# Shaping a minibinder against an AA1-like protein

The target is an AA1-like domain-containing protein from Pleosporales fungi: MLPNLNTLTFLLLPSLALSSPLLTRQTSPCAPTSYTITNYLYTTSPSSGATVHFTFQSHFPDPSLIQDAVSSPTSCDAKSPDGTIPNSNACTADRRLLFDLRGPQERGEWQVSHSWRCDGQEWMASTPVKFEPLNCAATEEGGSICSSPDVVVTPLNVRRICGGPTCQ

The starting design is a 68-residue minibinder: MSEEAKIIIKIIKKLQSIIHDLHNIAEDLVEEKKDYIDAEIIEEIVNELNFLKDYFIYKLNKMDEEAK

Folding the sequences together gives this model.
């Protein structure tokens, strides 16, 4: 497992460098200020497979500009009878909030894909989320139930979408 | 399914494979060599590739919405 280099990764991004579109940080009223993610639960069961649950909410500096259903608390759920959680799990019917595995599924490491509209424009972000520490208990059935403290995450790779992955 | 959608799915799968391999290499650099500098560089690349993967997933979702 990598040591905790997440802080160094954020600090090594050029804070004022706007010369590379793929490395550009968006400092805009259209950028969310944080995600709050609560009630993380990962379960396994020999009879019913694996499940993942958490509640997600985005926060913006000026909500009047924002069209984002997950600015209200929203449940994210995945269930897999064969015990393997898939990628591209939708939290919303419009699939504007999705989560993917970022590592082994029992480690609480997920990648969150989020898109929204701001002042008539499409925006998106792709953010790693790690739930730690994991508090796991075995069940009588031979499965497991894992929870973690709530997290507040800074959105990553926030960008306006204008016909490609970069606006130029 | 359209031909464009099939290509996008292939791109997503290739990106997922590259991301998986680079993440494993970064883990090996830390665990076996204690090379935290190179592992950090690789993780920065992984973050950019994850954004591209999520962009193509978003594009696929938009195509599905337009098909309705």

The site is a surface of strands and neighbouring loops, with the binder's second helix lying across it. The target offers small polar groups at Ser113 and Ser126, nonpolar surface at Met124 and Ile161, and charges that include Asp100, Arg102, Glu122 and Arg159.

Every structure and every change in binding here is computed, not measured. Each step mutates the best design so far, called the parent, and is judged against it.

## 1. Position 50

Does binding go up, go down or stay flat when we mutate the binder's asparagine 50 to tyrosine? Up, by a large predicted margin.

Asn50 rests against the target's Gln111. Tyrosine keeps that contact, lies against the target's Arg102 and hydrogen-bonds to the backbone of its Leu101. A broad ring tipped with a hydroxyl seems to supply both the surface and the reach that asparagine lacks. This variant becomes the parent.

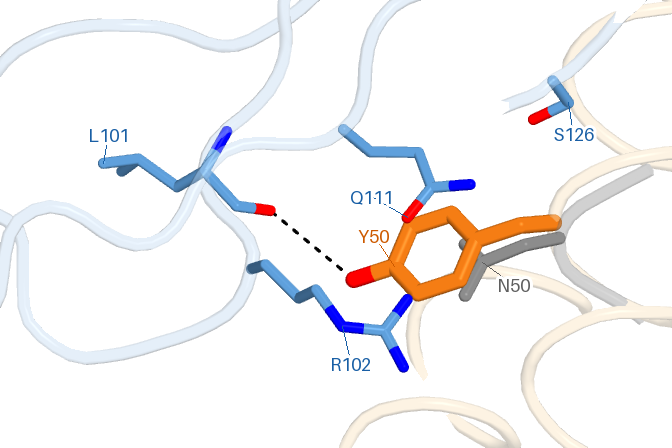
Asparagine 50 (gray) to tyrosine (orange), with the target's Leu101, Arg102 and Gln111 in blue. These views use one predicted model apiece and draw its polar contacts as dashes; only those that persist from model to model count as bonds in the text.

## 2. Positions 27, 50 and 58

Is binding left intact by glutamate 27 to aspartate, tyrosine 50 to glutamine and tyrosine 58 to tryptophan? No, predicted binding is impaired.

Gln50 retains only the contact with the target's Gln111. Trp58 still meets the target's Glu122 and Met124, trading Ser115 for Ile161, while either acid at 27 merely grazes the target's Arg107. Losing Tyr50 is a plausible cause, though the three mutations cannot be separated. The parent stays.

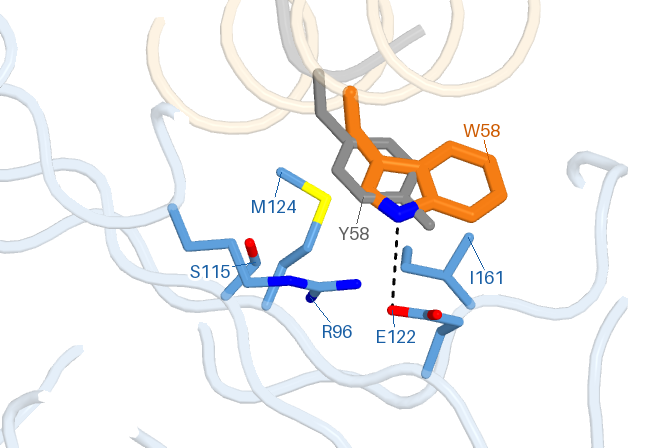
Tyrosine 58 to tryptophan, near the target's Ser115, Glu122, Met124 and Ile161.

## 3. Position 50

Does tyrosine 50 to glutamate enhance binding? No, it sharply reduces predicted binding.

Glu50 forms a salt bridge with the target's Arg102 and still touches its Gln111, but the ring packing and backbone hydrogen bond are gone. A complementary charge apparently cannot replace them, perhaps because pairing charges means stripping water from both. We keep Tyr50.

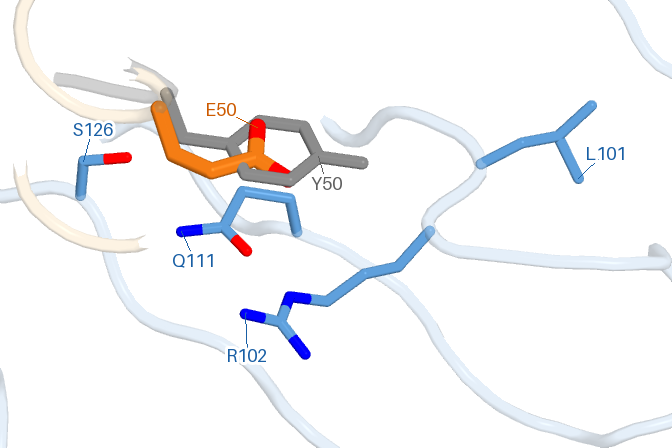
Tyrosine 50 to glutamate, beside the target's Leu101, Arg102 and Gln111.

## 4. Positions 50 and 57

What verdict describes the effect of tyrosine 50 to arginine with isoleucine 57 to glutamine? Decline, says the prediction.

Arg50 puts a positive charge beside the target's Arg102, which loses its bonds to the binder's Glu43 and Asn47. Gln57 settles against the target's Leu98, and the binder's first helix gains hydrogen bonds. Repulsion and the missing ring may outweigh those gains, although Gln57 could share the blame. Neither mutation is kept.

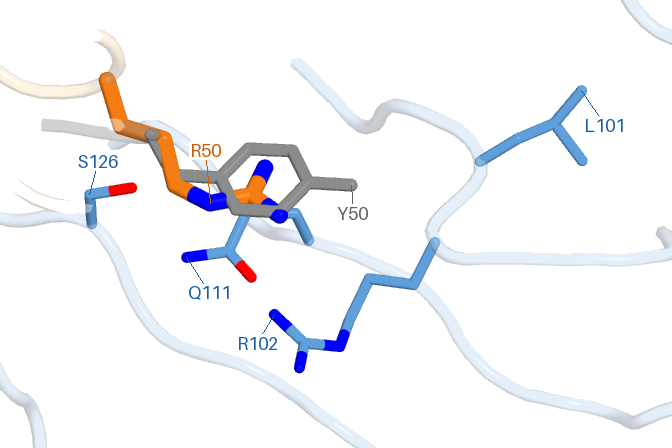
Tyrosine 50 to arginine, beside the target's Leu101, Arg102 and Gln111.

## 5. Position 27

Does glutamate 27 to arginine favour binding or disfavour it? It disfavours it, as modelled.

Glu27, on the first helix, only brushes the target's Arg107, but arginine here brings like charges together. Although the binder's Glu31 picks up a salt bridge to that same Arg107, its Asn47 and Asp54 lose some packing. Charge seems to matter even at a marginal contact, and the parent stands.

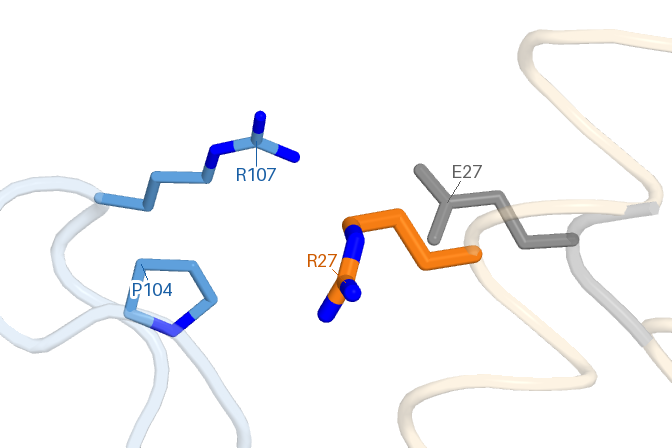
Glutamate 27 to arginine, near the target's Pro104 and Arg107.

## 6. Position 47

Would the binder hold on more firmly with asparagine 47 to aspartate? No, it is predicted to hold about as firmly as before.

The hydrogen bond to the target's Arg102 becomes a salt bridge, while the packing against its Leu156 and the backbone hydrogen bond with its Asn157 persist. The two side chains are nearly the same shape, which suggests that fit matters more here than the added charge. Asn47 stays.

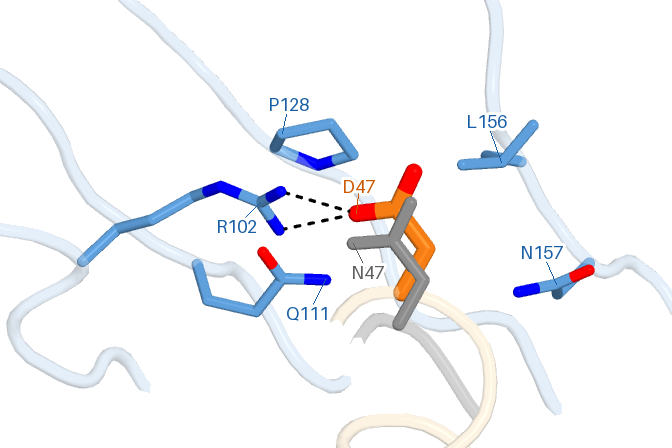
Asparagine 47 to aspartate, among the target's Arg102, Leu156 and Asn157.

## 7. Positions 48, 55 and 58

Up, down or flat: where do glutamate 48 to leucine, tyrosine 55 to glutamine and tyrosine 58 to histidine take binding? Far down, in the prediction.

In the parent, Glu48 pairs with the target's Arg159, both tyrosines lean on its Met124, and Tyr58 hydrogen-bonds to its Glu122. The variant cannot be placed reliably on the target, so its contacts are unknown. Giving up a salt bridge and both tyrosines may be too much at once. We keep the parent.

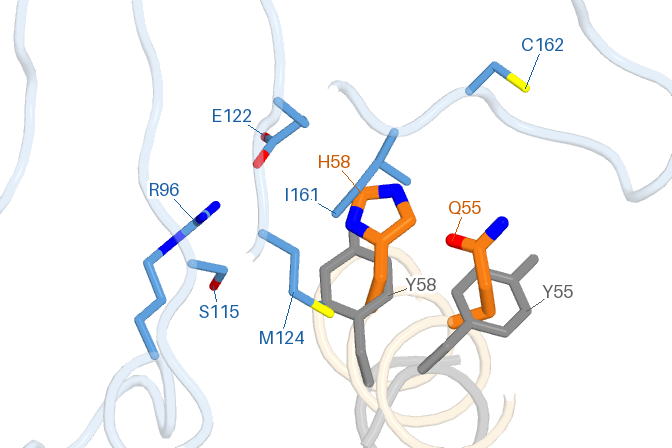
Tyrosine 58 to histidine and tyrosine 55 to glutamine, near the target's Glu122, Met124 and Ile161.

## 8. Positions 47, 58 and 61

Does binding survive asparagine 47 to lysine, tyrosine 58 to glutamate and asparagine 61 to aspartate intact? No, it is predicted to suffer badly.

No trustworthy arrangement emerges, so we can reason only from the parent. There, Asn47 bonds to the target's Arg102, Tyr58 bonds to the target's Glu122, and Asn61 touches the target's Arg95. Lys47 and Glu58 would each face a like charge, a possible reason for the drop. Nothing is carried forward.

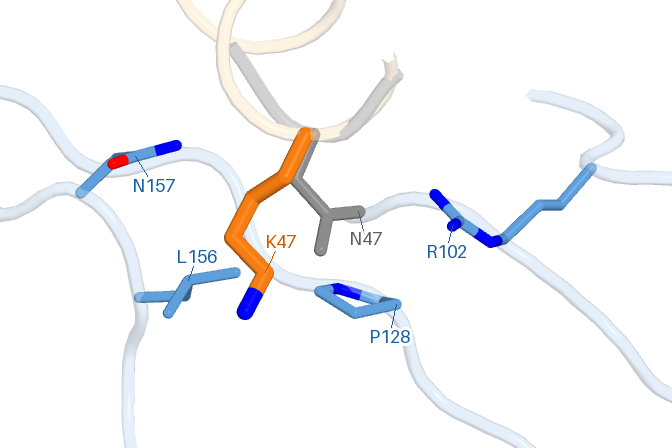
Asparagine 47 to lysine, overlaid on the parent's pose beside the target's Arg102, Leu156 and Asn157.

## 9. Positions 23 and 59

Do histidine 23 to arginine and lysine 59 to arginine enhance binding? Yes, predicted binding improves.

His23 simply rests against the target's Arg102. Arg23 also hydrogen-bonds to that residue's backbone and reaches the target's Glu109 for a salt bridge, despite bringing positive charges close together. Position 59 makes no lasting contact before or after. The visible gains are at 23, but this step does not isolate them. Both mutations enter the parent.

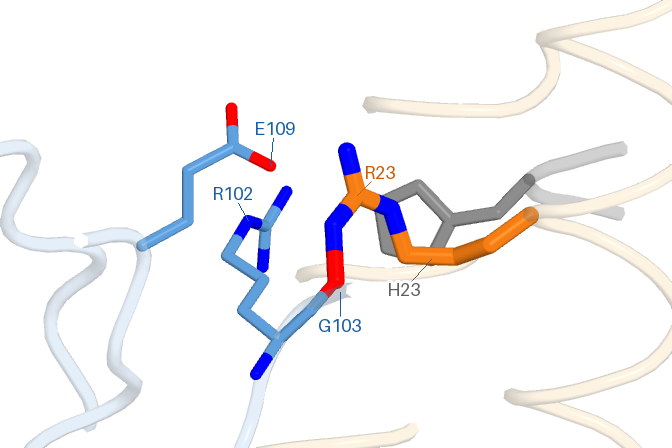
Histidine 23 to arginine, beside the target's Arg102, Gly103 and Glu109.

## 10. Positions 46 and 61

What follows from valine 46 to tryptophan with asparagine 61 to glutamine? Decline, and the computed drop is steep.

Trp46 presses against the target's Arg102, which valine hardly reached. Gln61 still touches the target's Arg95 but loses the hydrogen bond to it, and the binder's Tyr58 loses its bond to the target's Glu122. Either larger side chain might disturb polar contacts that depend on exact spacing. The parent is unchanged.

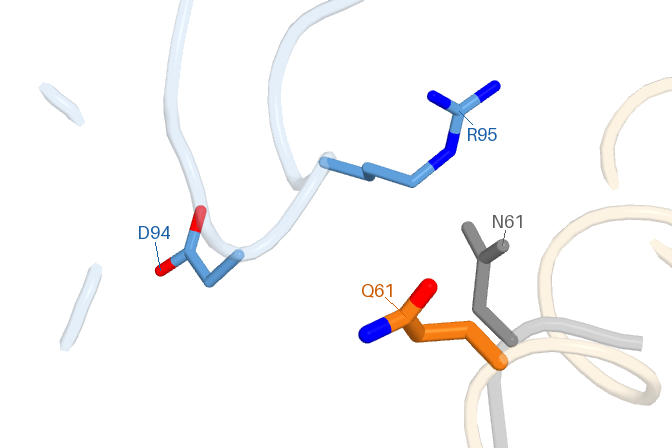
Asparagine 61 to glutamine, next to the target's Asp94 and Arg95.

## 11. Position 58

Is binding favoured or disfavoured by tyrosine 58 to serine? Strongly disfavoured, according to the model.

Tyr58 covers the target's Ser115 and Met124 and hydrogen-bonds to its Glu122. Serine also has a hydroxyl, but scarcely reaches even Met124, and the binder's Lys62 loses its salt bridge to Glu122 too. This lone mutation suggests that the ring both fills space and delivers the hydroxyl to its partner. Tyr58 stays.

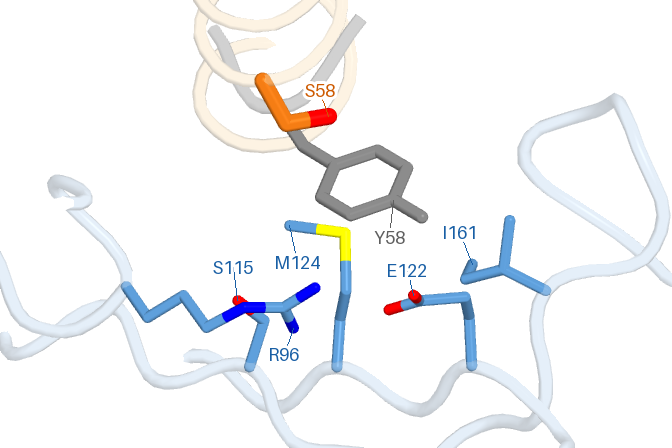
Tyrosine 58 to serine, near the target's Ser115, Glu122 and Met124.

## 12. Positions 52, 53 and 54

Would the grip be firmer with leucine 52 to alanine, lysine 53 to valine and aspartate 54 to glutamine? No, it is expected to be less firm.

Ala52 loses contact with the target's Pro165, Val53 gives up the salt bridge to the target's Asp100, and Gln54 drops the hydrogen bond to the target's Ser126. The binder shifts, gaining bonds to the target's Asn87 and Ser88 but losing others to its Arg102 and Glu109. No single mutation can be blamed, and none is kept.

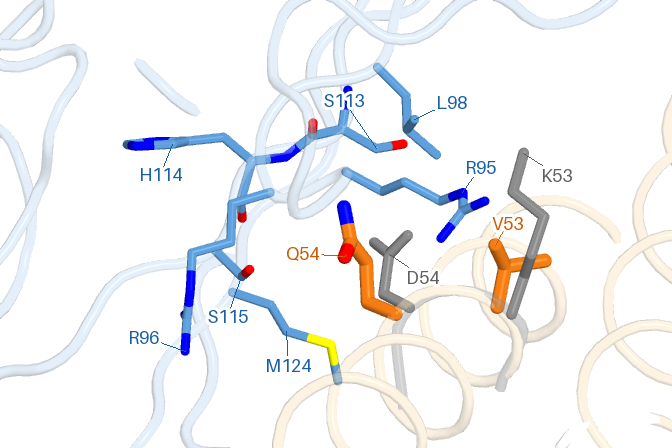
Aspartate 54 to glutamine and lysine 53 to valine, with the parent overlaid on the new pose near the target's Leu98, Ser113 and Met124.

## 13. Position 47

Does asparagine 47 to serine send binding up, send it down or leave it flat? Down, and by a lot in the prediction.

Asn47 links the target's Arg102, Leu156 and Asn157, whereas serine only skims the last of these. Since aspartate was tolerated in step 6, the likely problem is reach: serine is polar but too short. We retain Asn47.

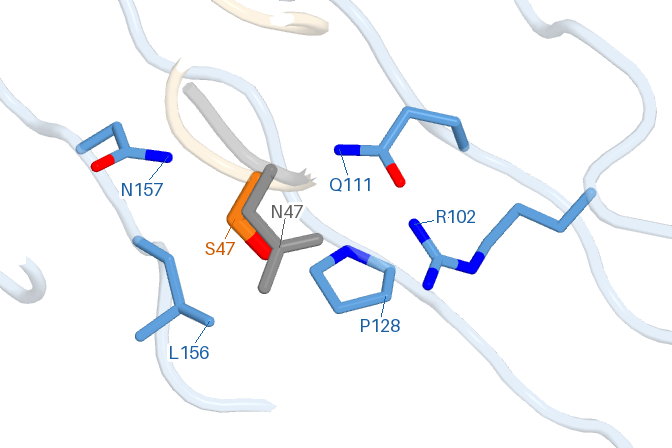
Asparagine 47 to serine, among the target's Arg102, Leu156 and Asn157.

## 14. Positions 16, 55 and 57

Do glutamine 16 to arginine, tyrosine 55 to lysine and isoleucine 57 to valine leave binding intact? Yes, and they are predicted to improve it.

Gln16 hardly meets the target's Asn87. Arg16 lies against it, hydrogen-bonds to the target's Ser88 and forms a salt bridge with its Asp100, which no longer sits close to the binder's like-charged Asp54. Lys55 surrenders most of the tyrosine's packing, and position 57 remains marginal. Arg16 plausibly outweighs the loss, though it is not tested alone. All three mutations join the parent.

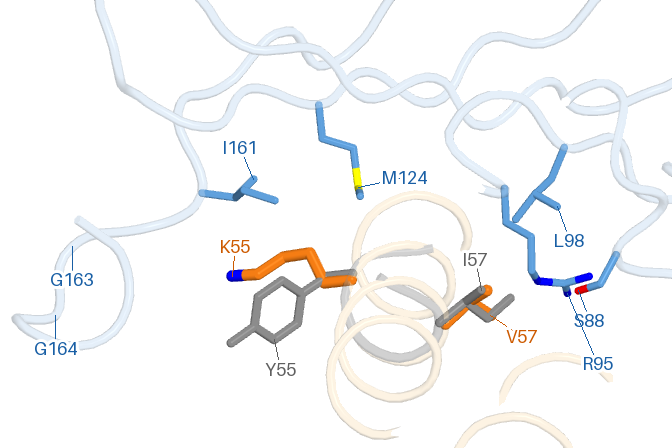
Tyrosine 55 to lysine and isoleucine 57 to valine, near the target's Ser88, Leu98, Met124 and Ile161.

## 15. Positions 50 and 51

Is binding enhanced by tyrosine 50 to leucine with phenylalanine 51 to glutamine? No, modelled binding falls sharply.

In the parent, Phe51 spreads over the target's Met124, Ser126, Asn157 and Arg159, while Tyr50 engages the target's Leu101, Arg102 and Gln111. The variant finds no dependable placement. The adjacent rings probably anchor the helix, although Phe51's own share is unresolved. Both remain.

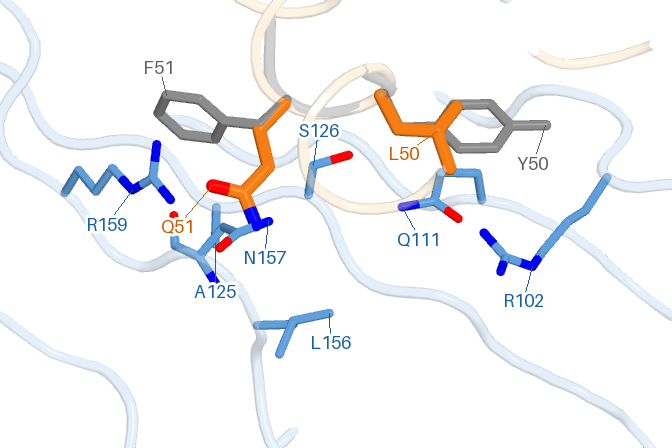
Tyrosine 50 to leucine and phenylalanine 51 to glutamine, overlaid on the parent's pose near the target's Arg102, Gln111, Ser126 and Arg159.

## 16. Position 23

What, is the consequence of arginine 23 to serine? None, or nearly so, for predicted binding.

Serine abandons the hydrogen bond and packing with the target's Arg102 and the salt bridge to its Glu109. Relief of charge repulsion might compensate, but the contacts do not really explain the result. It cautions us against crediting step 9 to Arg23 alone. The parent keeps its arginine.

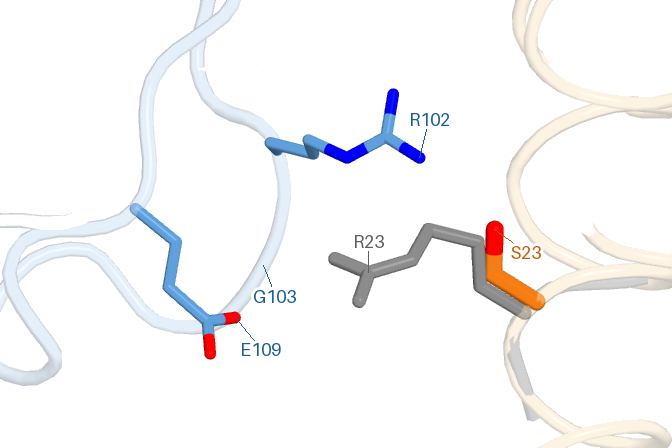
Arginine 23 to serine, beside the target's Arg102, Gly103 and Glu109.

## 17. Position 54

Does aspartate 54 to lysine work for binding or against it? Heavily against it, by the prediction.

Asp54 hydrogen-bonds to the target's Ser113 and Ser126. The longer lysine bonds instead to the backbone of the target's Arg95 and Arg96. The binder moves, and its Arg16 loses its links to the target's Ser88 and Asp100. Glutamine here also accompanied a shift in step 12, so a short side chain may help seat the helix. Asp54 stays.

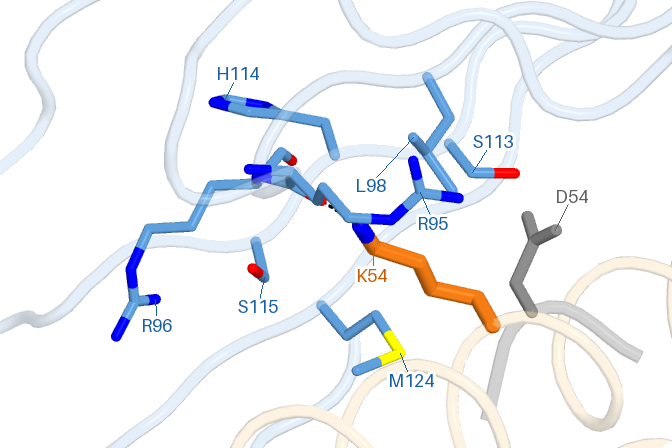
Aspartate 54 to lysine, near the target's Arg95, Arg96, Ser113 and Met124.

## What this target asks of a binder

The best design overall is the parent made in step 14: MSEEAKIIIKIIKKLRSIIHDLRNIAEDLVEEKKDYIDAEIIEEIVNELYFLKDKFVYRLNKMDEEAK

It carries Arg16, Arg23, Tyr50, Lys55, Val57 and Arg59. It is predicted to bind far better than the starting design, and its interface is modelled with confidence.

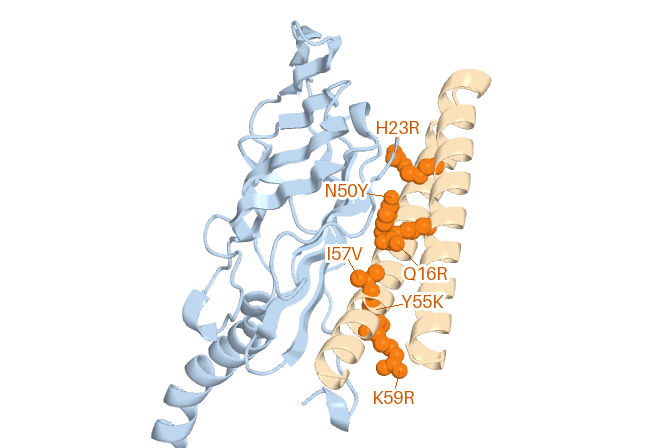
The final complex, with the target in pale blue, the binder in pale orange and the side chains that differ from the start as orange spheres.

The predictions favour an interface built on aromatic residues of the binder's second helix. Tyrosines at 50 and 58 have the clearest support, each combining packing with a hydrogen bond, and Phe51 probably contributes too. Near them, compact polar residues fare best: asparagine or aspartate at 47, facing the target's Arg102, and aspartate at 54, facing the target's serines.

Around this core, the models favour complementary charge, with the binder's Glu27, Glu43 and Glu48 meeting target arginines, and its Arg16 and Lys53 meeting the target's Asp100, though most of these pairs are not tested singly. Binder positions 23 and 55 appear more forgiving.

The predictions argue against trading the key rings for small or charged residues, shortening 47 to serine, putting lysine at 54 or placing a positive charge at 27. They also suggest that, on this surface, a new salt bridge is no substitute for a side chain that already fits.